# Variants of a minibinder against a VOC domain-containing protein

The binder covers a surface of its target, a VOC domain-containing protein, that consists mainly of β-strands and an adjoining loop. One strand offers backbone groups for hydrogen bonding, and the side chains around it form a hydrophobic patch bordered by acidic residues.

Target sequence: MTNTANRPAALHSYFAYRDAPAALRWLERAFGFETTLEFSDDNGGIMHSELRRGDAAIMVFSDDGDYDRPALRGETVGHGTYLSVGTAGEVDEVYATALDAGATSVWAPANTEWGNYRCRILDLEGFEWTFGTLRPGEISGE

Starting sequence of the 65-residue minibinder: GMTVTIKAPTEDAALARLYQVLAEHVGDPDPANYILDVIFSDDPNSPSYKIDTTPIRRPGDPDAQ

Backbone model:
Amino acid sequence: MTNTANRPAALHSYFAYRDAPAALRWLERAFGFETTLEFSDDNGGIMHSELRRGDAAIMVFSDDGDYDRPALRGETVGHGTYLSVGTAGEVDEVYATALDAGATSVWAPANTEWGNYRCRILDLEGFEWTFGTLRPGEISGE
Amino acid sequence: GMTVTIKAPTEDAALARLYQVLAEHVGDPDPANYILDVIFSDDPNSPSYKIDTTPIRRPGDPDAQ
Repeated sequence: MTNTANRPAALHSYFAYRDAPAALRWLERAFGFETTLEFSDDNGGIMHSELRRGDAAIMVFSDDGDYDRPALRGETVGHGTYLSVGTAGEVDEVYATALDAGATSVWAPANTEWGNYRCRILDLEGFEWTFGTLRPGEISGE
Repeated sequence: GMTVTIKAPTEDAALARLYQVLAEHVGDPDPANYILDVIFSDDPNSPSYKIDTTPIRRPGDPDAQ
């Protein structure tokens, strides 16, 4: 019953956090991710990890100083991660939980004219996340 | 030593993932060179395995502290 061939392409982001162990716990608490693999070195750094939220999955590892990050000019740097969630209530809930966990609000949850109810926030290391009810890539009228 | 925590349905699946992780990320990936201490979580809704790896120190190793 196993289908292991011909899988469609999937998109996954990775994040290098300066305090990756703390980021893993934060992503779990604030965004409801579940860490499914966490590989730590002798010093407690994260060599590799995988987190999922429903069917969405990301990777996290420690930034040991190899990455320069652009200075924020305003609220964002023009790149972010969008997660589709099932309901407006879930958008409200993740927004409130993330702010209680110390995230920075960029946009409070609000509906757009075309029905996308969404919020935008920065995590504790300044990475941008948007949670919304729009599901990108779907054809209208499915 | 190095620690891997893996959500997996069985110990065999967790070990298969560990061997893959060792092969991808460490300079000495042969699992025979490690003592593996496996602790199973008994959460039936989210089974997971914490695997501590300890390199085997053999007689005559030059750095046996």

No experiment stands behind the structures or binding outcomes given here; all are computed predictions.

In the starting model, the backbones of binder T3, T5 and K7, in the first strand, hydrogen-bond to those of target S40, E38 and T36, respectively. Side chains from this strand and the binder's first helix cover target L37 and F39. Each trial is made on the best design so far and compared with it, and a change is carried forward only if predicted binding improves.

## The paired strand and the N-terminus

In trial 1, the computed verdict on T5H with I6Y is greatly reduced binding. Beforehand, binder T5 pairs through its backbone with target E38, and binder I6 rests against target L37. The variant cannot be placed on the target with confidence. Adjacent rings may crowd the paired strands, but the effects of the two changes cannot be separated.

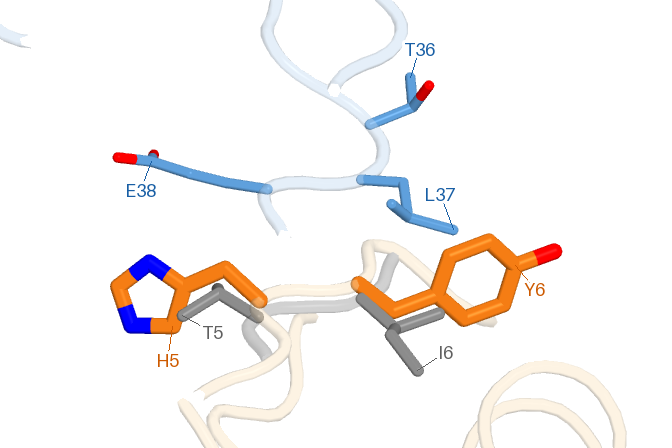
Binder changes T5H and I6Y beside target T36, L37 and E38, with old side chains in gray, new ones in orange and target residues in blue. In every panel, a dashed line is a polar contact in that particular model; the text counts only contacts that most of the models share.

If the binder is given I6S alone, as in trial 2, it is expected to bind the target worse. Isoleucine favors β-strands and supplies a hydrophobic partner for target L37, whereas serine is small and polar. Losing those properties is a plausible cause, although the model is too uncertain to show what S6 touches.

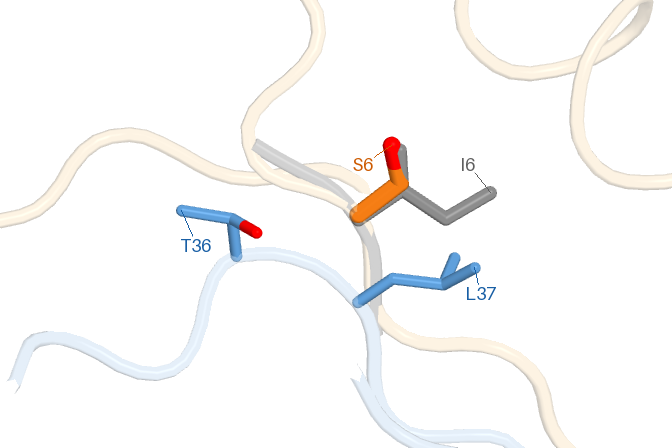
Binder change I6S, shown with target T36 and L37.

Carrying T3K in trial 3, the modelled complex appears less stable than that of the best design so far. Binder T3 meets target S40 through the backbone, which lysine could in principle also do, yet no reliable arrangement emerges. The β-branched threonine may be better at keeping this segment extended for pairing.

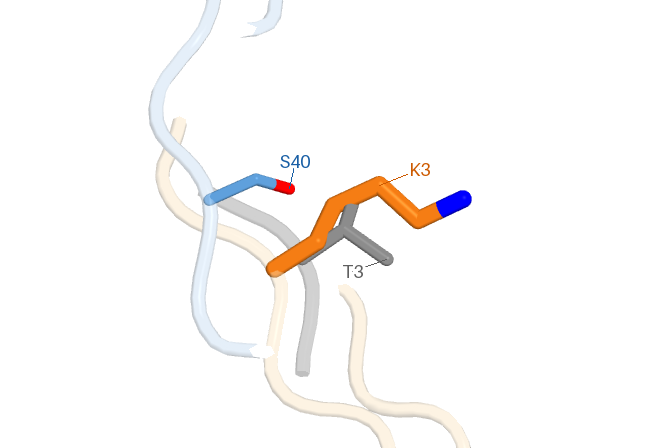
Binder change T3K next to target S40.

With K7F in trial 4, the predicted hold of the binder on the target loosens sharply. Binder K7 lies against target E34, T35 and T36, forming a salt bridge with E34 and a backbone hydrogen bond with T36. The variant has no dependable binding geometry. Phenylalanine both removes the charge and brings a bulky ring to a polar site, and this trial alone cannot distinguish the two effects.

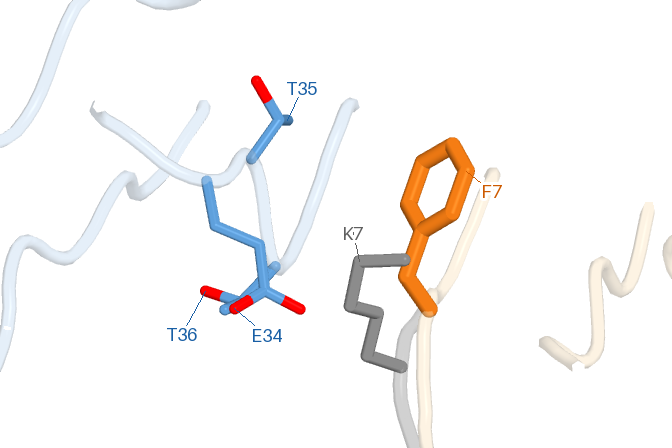
Binder change K7F, with target E34, T35 and T36.

Trial 5 introduces G1N, and the computed effect is unfavorable for binding. The binder's terminal glycine only grazes target D41 and D42, and the position of the asparagine variant is unresolved. So faint an initial contact does not explain the loss, though there may be little room for a side chain beside this acidic loop.

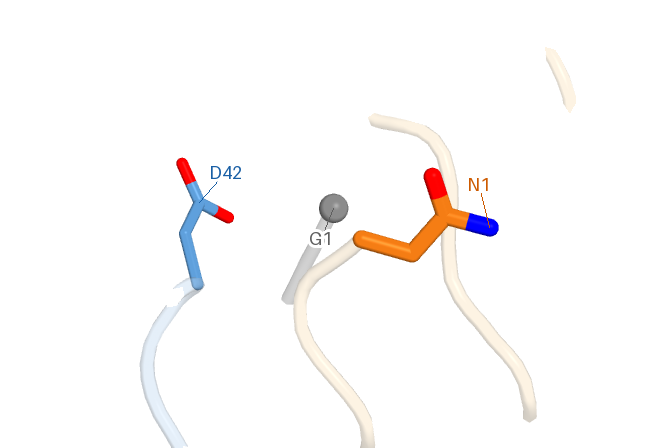
Binder change G1N near target D42.

In trial 6 the binder is changed by K7V, with no net effect on predicted binding, so K7 stays. Valine keeps the backbone hydrogen bond and packing with target T36 but gives up the salt bridge to target E34. The charge therefore seems dispensable, at least when a compact, strand-favoring residue takes its place. By inference, K7F suffers more from its ring than from the missing charge.

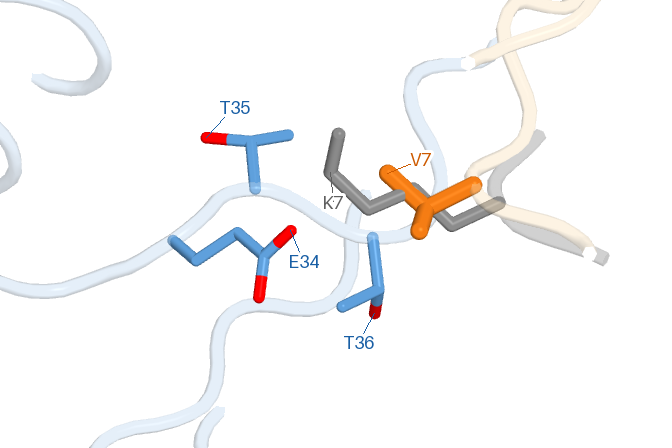
Binder change K7V, with target E34, T35 and T36.

The predicted verdict on V4W, in trial 7, is reduced binding. Binder V4 sits midway along the paired strand, against target F39, and the tryptophan variant finds no convincing placement. An indole is probably too large to fit here while the two backbones remain close enough to pair.

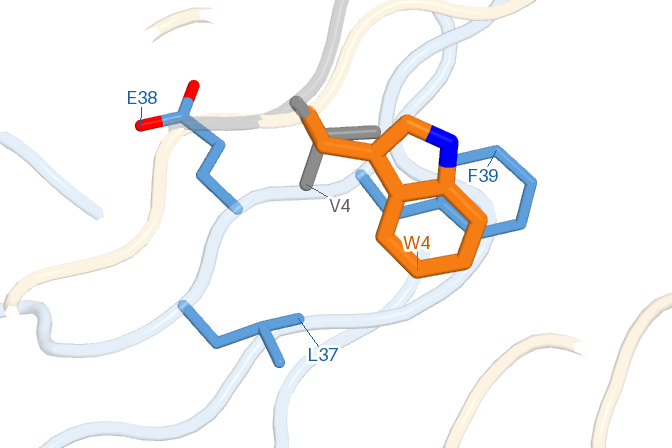
Binder change V4W opposite target L37, E38 and F39.

Given V4A instead, in trial 8, the binder is expected to bind the target better. Where valine presses on target F39, alanine only brushes target E38 and F39, so added contact does not account for the gain. Together with V4W, the result suggests a tight space in which a smaller side chain lets the surrounding interface settle. V4A is carried forward.

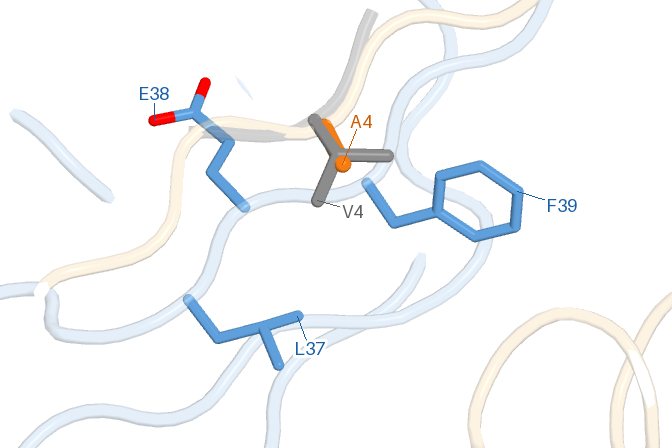
Binder change V4A opposite target L37, E38 and F39.

Carrying I6Q in trial 9, the modelled complex appears far less stable than that of the best design so far. The hydrophobic partner of target L37 gives way to a flexible side chain ending in an amide, and no trustworthy contacts can be assigned. As with serine, a polar residue seems poorly matched to the leucine.

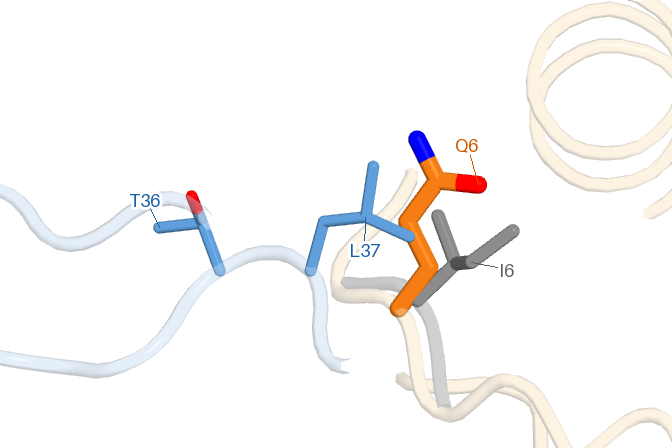
Binder change I6Q, shown with target T36 and L37.

## The helix and strand over the hydrophobic patch

With V21L in trial 10, the predicted hold on the target tightens. Binder V21, in the first helix, touches target L37 and F39; the longer leucine keeps both and also reaches target H48. Elsewhere, binder A4 now settles against target F39, while binder V26 loses its contact with that ring. Leucine probably fills the space over the patch more fully, and it is also a better helix former than valine. V21L joins V4A in the best design so far.

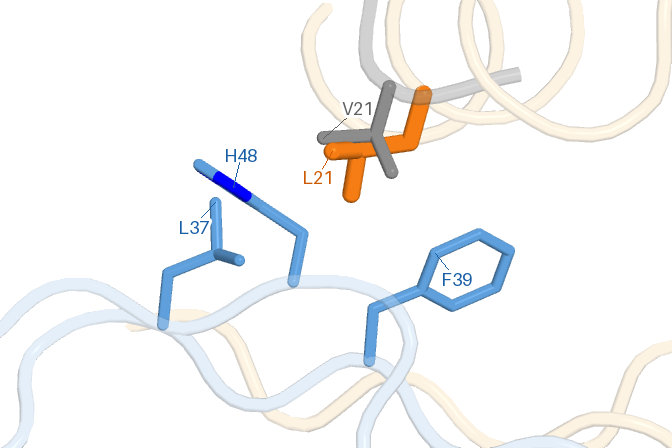
Binder change V21L, with target L37, F39 and H48.

Trial 11 introduces H25F, and the computed effect is neutral for binding. One helical turn beyond binder L21, either ring lies against target F39 and H48, so the polar groups of histidine seem unnecessary. L21 loses its contact with target H48 in this variant, which may offset any benefit of a more hydrophobic ring. The binder keeps H25.

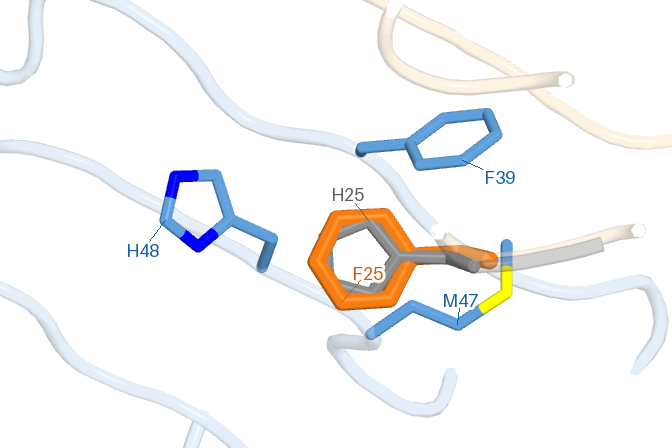
Binder change H25F, with target F39, M47 and H48.

In trial 12 the binder is changed by I6T and L22Q, and what follows is a large predicted impairment of binding. In the best design so far, binder I6 makes only glancing contact with target T36 and L37, as does the helix residue L22 with target F39. The variant's placement is uncertain, and such light contacts do not explain the size of the loss. Making both positions more polar might disturb the packing of the binder's helix against its sheet, but neither change is tested alone.

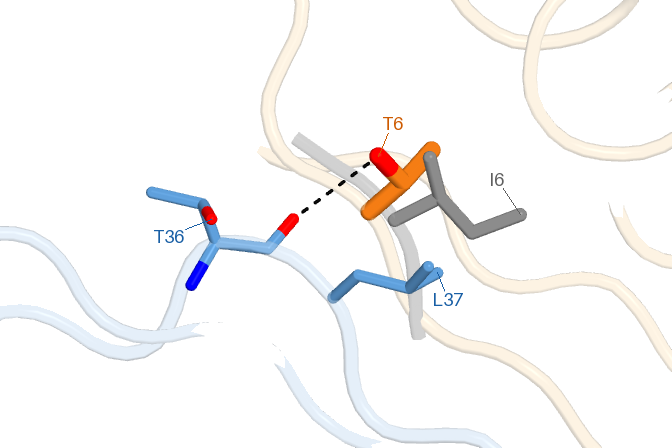
Binder change I6T, shown with target T36 and L37.

For R17Y, in trial 13, the computed verdict is reduced binding. From the helix, binder R17 leans on target L37 and forms a salt bridge with target E50, whereas tyrosine makes no lasting contact with the target. A flexible chain with a positive tip appears to suit this boundary between hydrophobic and acidic surface better than a rigid, neutral ring.

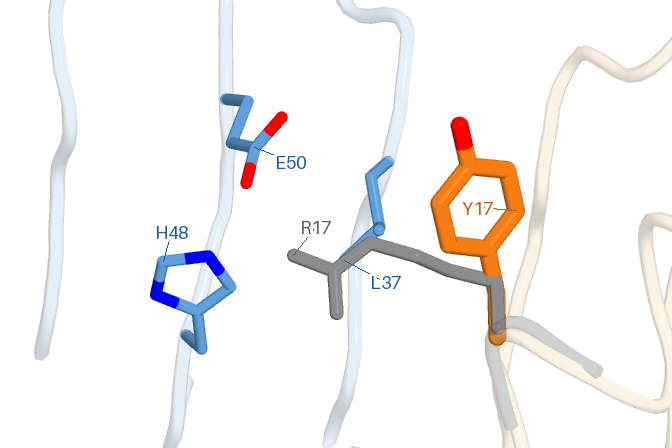
Binder change R17Y, with target L37, H48 and E50.

## The binder's sheet behind the interface

If the binder is given F40A and T53V, as in trial 14, it is expected to bind the target better. These positions lie in the binder's second and third strands, and neither has a persistent contact with the target before or after, so direct contacts do not explain the gain. The effect may come through the fold: valine suits a strand, and removing a large ring could let the sheet repack. Neither change can be credited separately, and both are carried forward with V4A and V21L.

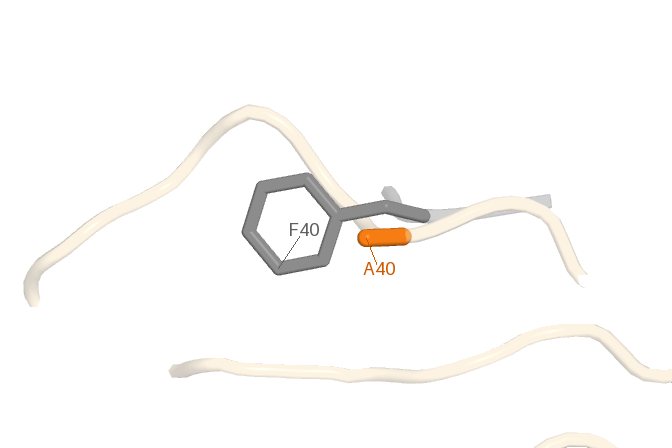
Binder change F40A, with no target residue near enough to be drawn.

## The margins of the hydrophobic patch

Carrying I6N and R17N in trial 15, the modelled complex appears less stable than that of the best design so far. Binder N6 still lies against target L37, although it offers a polar amide in place of hydrocarbon. The short N17 retains neither the arginine's contact with target L37 nor its salt bridge to target E50. Either change could contribute, given the earlier results at both positions.

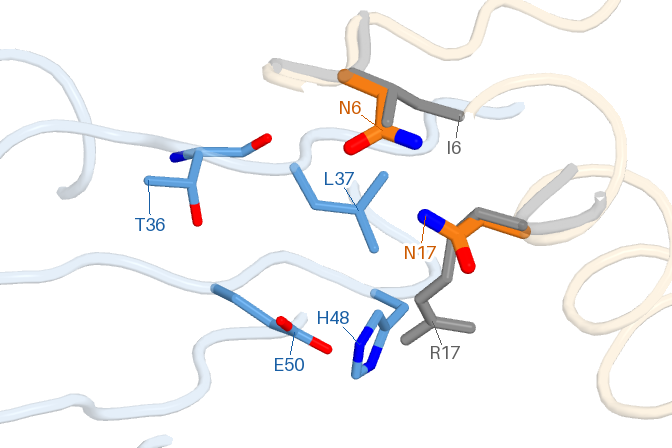
Binder changes I6N and R17N, with target T36, L37, H48 and E50.

With R17K in trial 16, the predicted hold on the target is essentially unchanged, and R17 stays. Lysine still rests on target L37, but the salt bridge to target E50 disappears, as does the packing of binder I6 against target L37. That salt bridge thus seems not to be required. What lysine shares with arginine, a long aliphatic stem and a positive charge, may matter more.

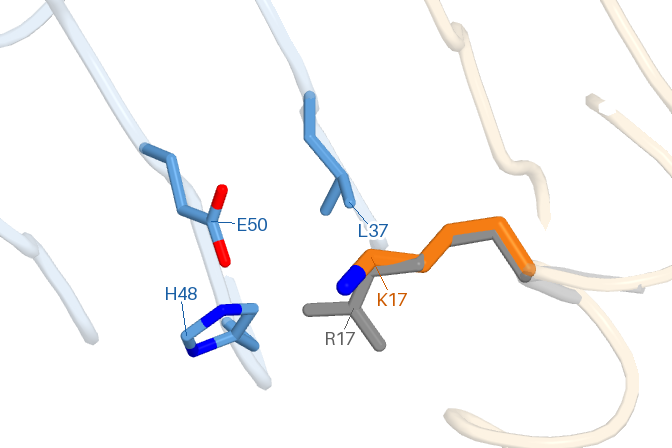
Binder change R17K, with target L37, H48 and E50.

Trial 17 introduces M2A, whose computed effect on binding is neutral. At the start of the paired strand, binder M2 touches target F39 and M47 and makes a backbone hydrogen bond to target D42. Alanine retains only the contact with F39, which suggests that the others add little. The change is not carried forward.

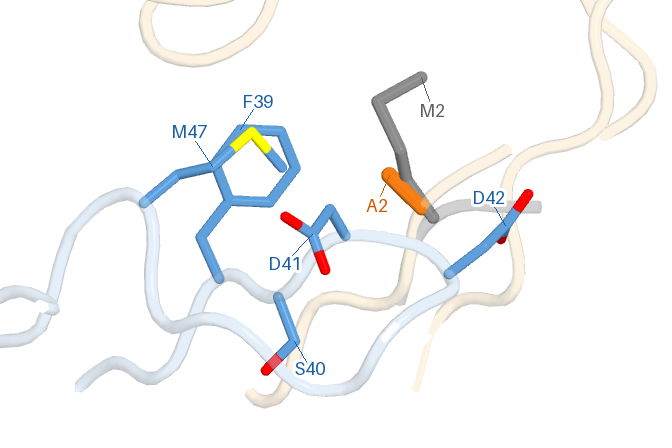
Binder change M2A, with target F39, S40, D41, D42 and M47.

In trial 18 the binder is changed by T3W and R17Y, and the predicted consequence is impaired binding. Binder W3 preserves the backbone hydrogen bond with target S40 and adds packing against target E38 and S40. Binder Y17 touches target L37 this time but lacks the salt bridge to target E50. Because R17Y alone is unfavorable on an earlier design, it may contribute here too. The separate effect of T3W is unknown, and its added contacts do not bring the pair level with the best design so far.

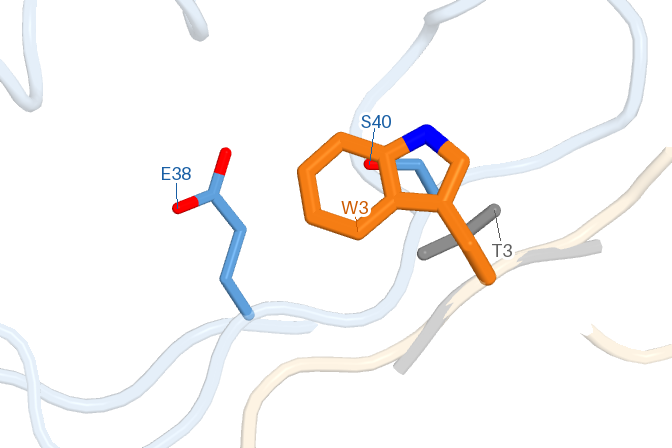
Binder change T3W beside target E38 and S40.

## The interface as a whole

The best design overall is that of trial 14, which carries V4A, V21L, F40A and T53V. It is predicted to bind far better than the starting design, and its interface is modelled with confidence.

Final sequence: GMTATIKAPTEDAALARLYQLLAEHVGDPDPANYILDVIASDDPNSPSYKIDVTPIRRPGDPDAQ

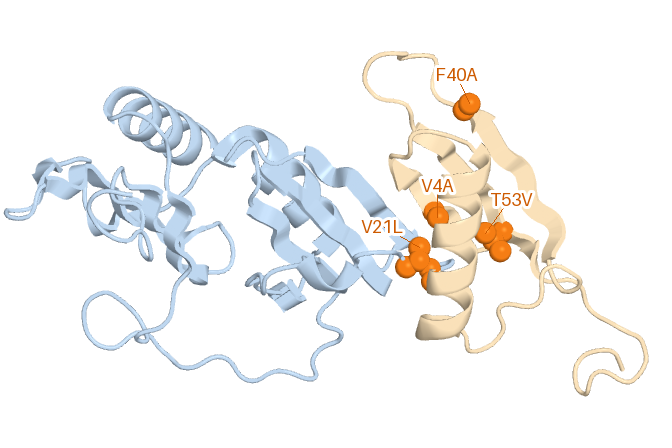
The whole final complex, with the target in pale blue, the binder in pale orange and the side chains that differ from the start as orange spheres.

The predictions favor a binder that pairs a strand with target S40, E38 and T36 through the backbone at positions 3, 5 and 7, while covering target L37 and F39 with closely fitted side chains. Along that strand, threonine serves at positions 3 and 5, and lysine or valine at 7. Position 4, facing target F39, does best with the small alanine, and position 6, facing target L37, with the hydrophobic isoleucine. Position 2 accepts methionine or alanine.

On the helix, the predictions favor leucine at binder position 21, spanning target L37, F39 and H48. Histidine and phenylalanine serve equally at 25, as do the long, positively charged arginine and lysine at 17. The salt bridges to target E34 and E50 can each be lost without a clear predicted cost, given a suitable replacement. Positions away from the target also matter, as the combination of binder A40 and V53 indicates.

The single binder changes to avoid, according to these predictions, are large aromatic residues at 4, 7 and 17, polar residues at 6, lysine at 3 and asparagine at 1. The pairs T5H with I6Y, and I6T with L22Q, are also strongly disfavored. Overall, the modelled surface rewards an uncrowded strand pairing and hydrophobic side chains sized to the space available.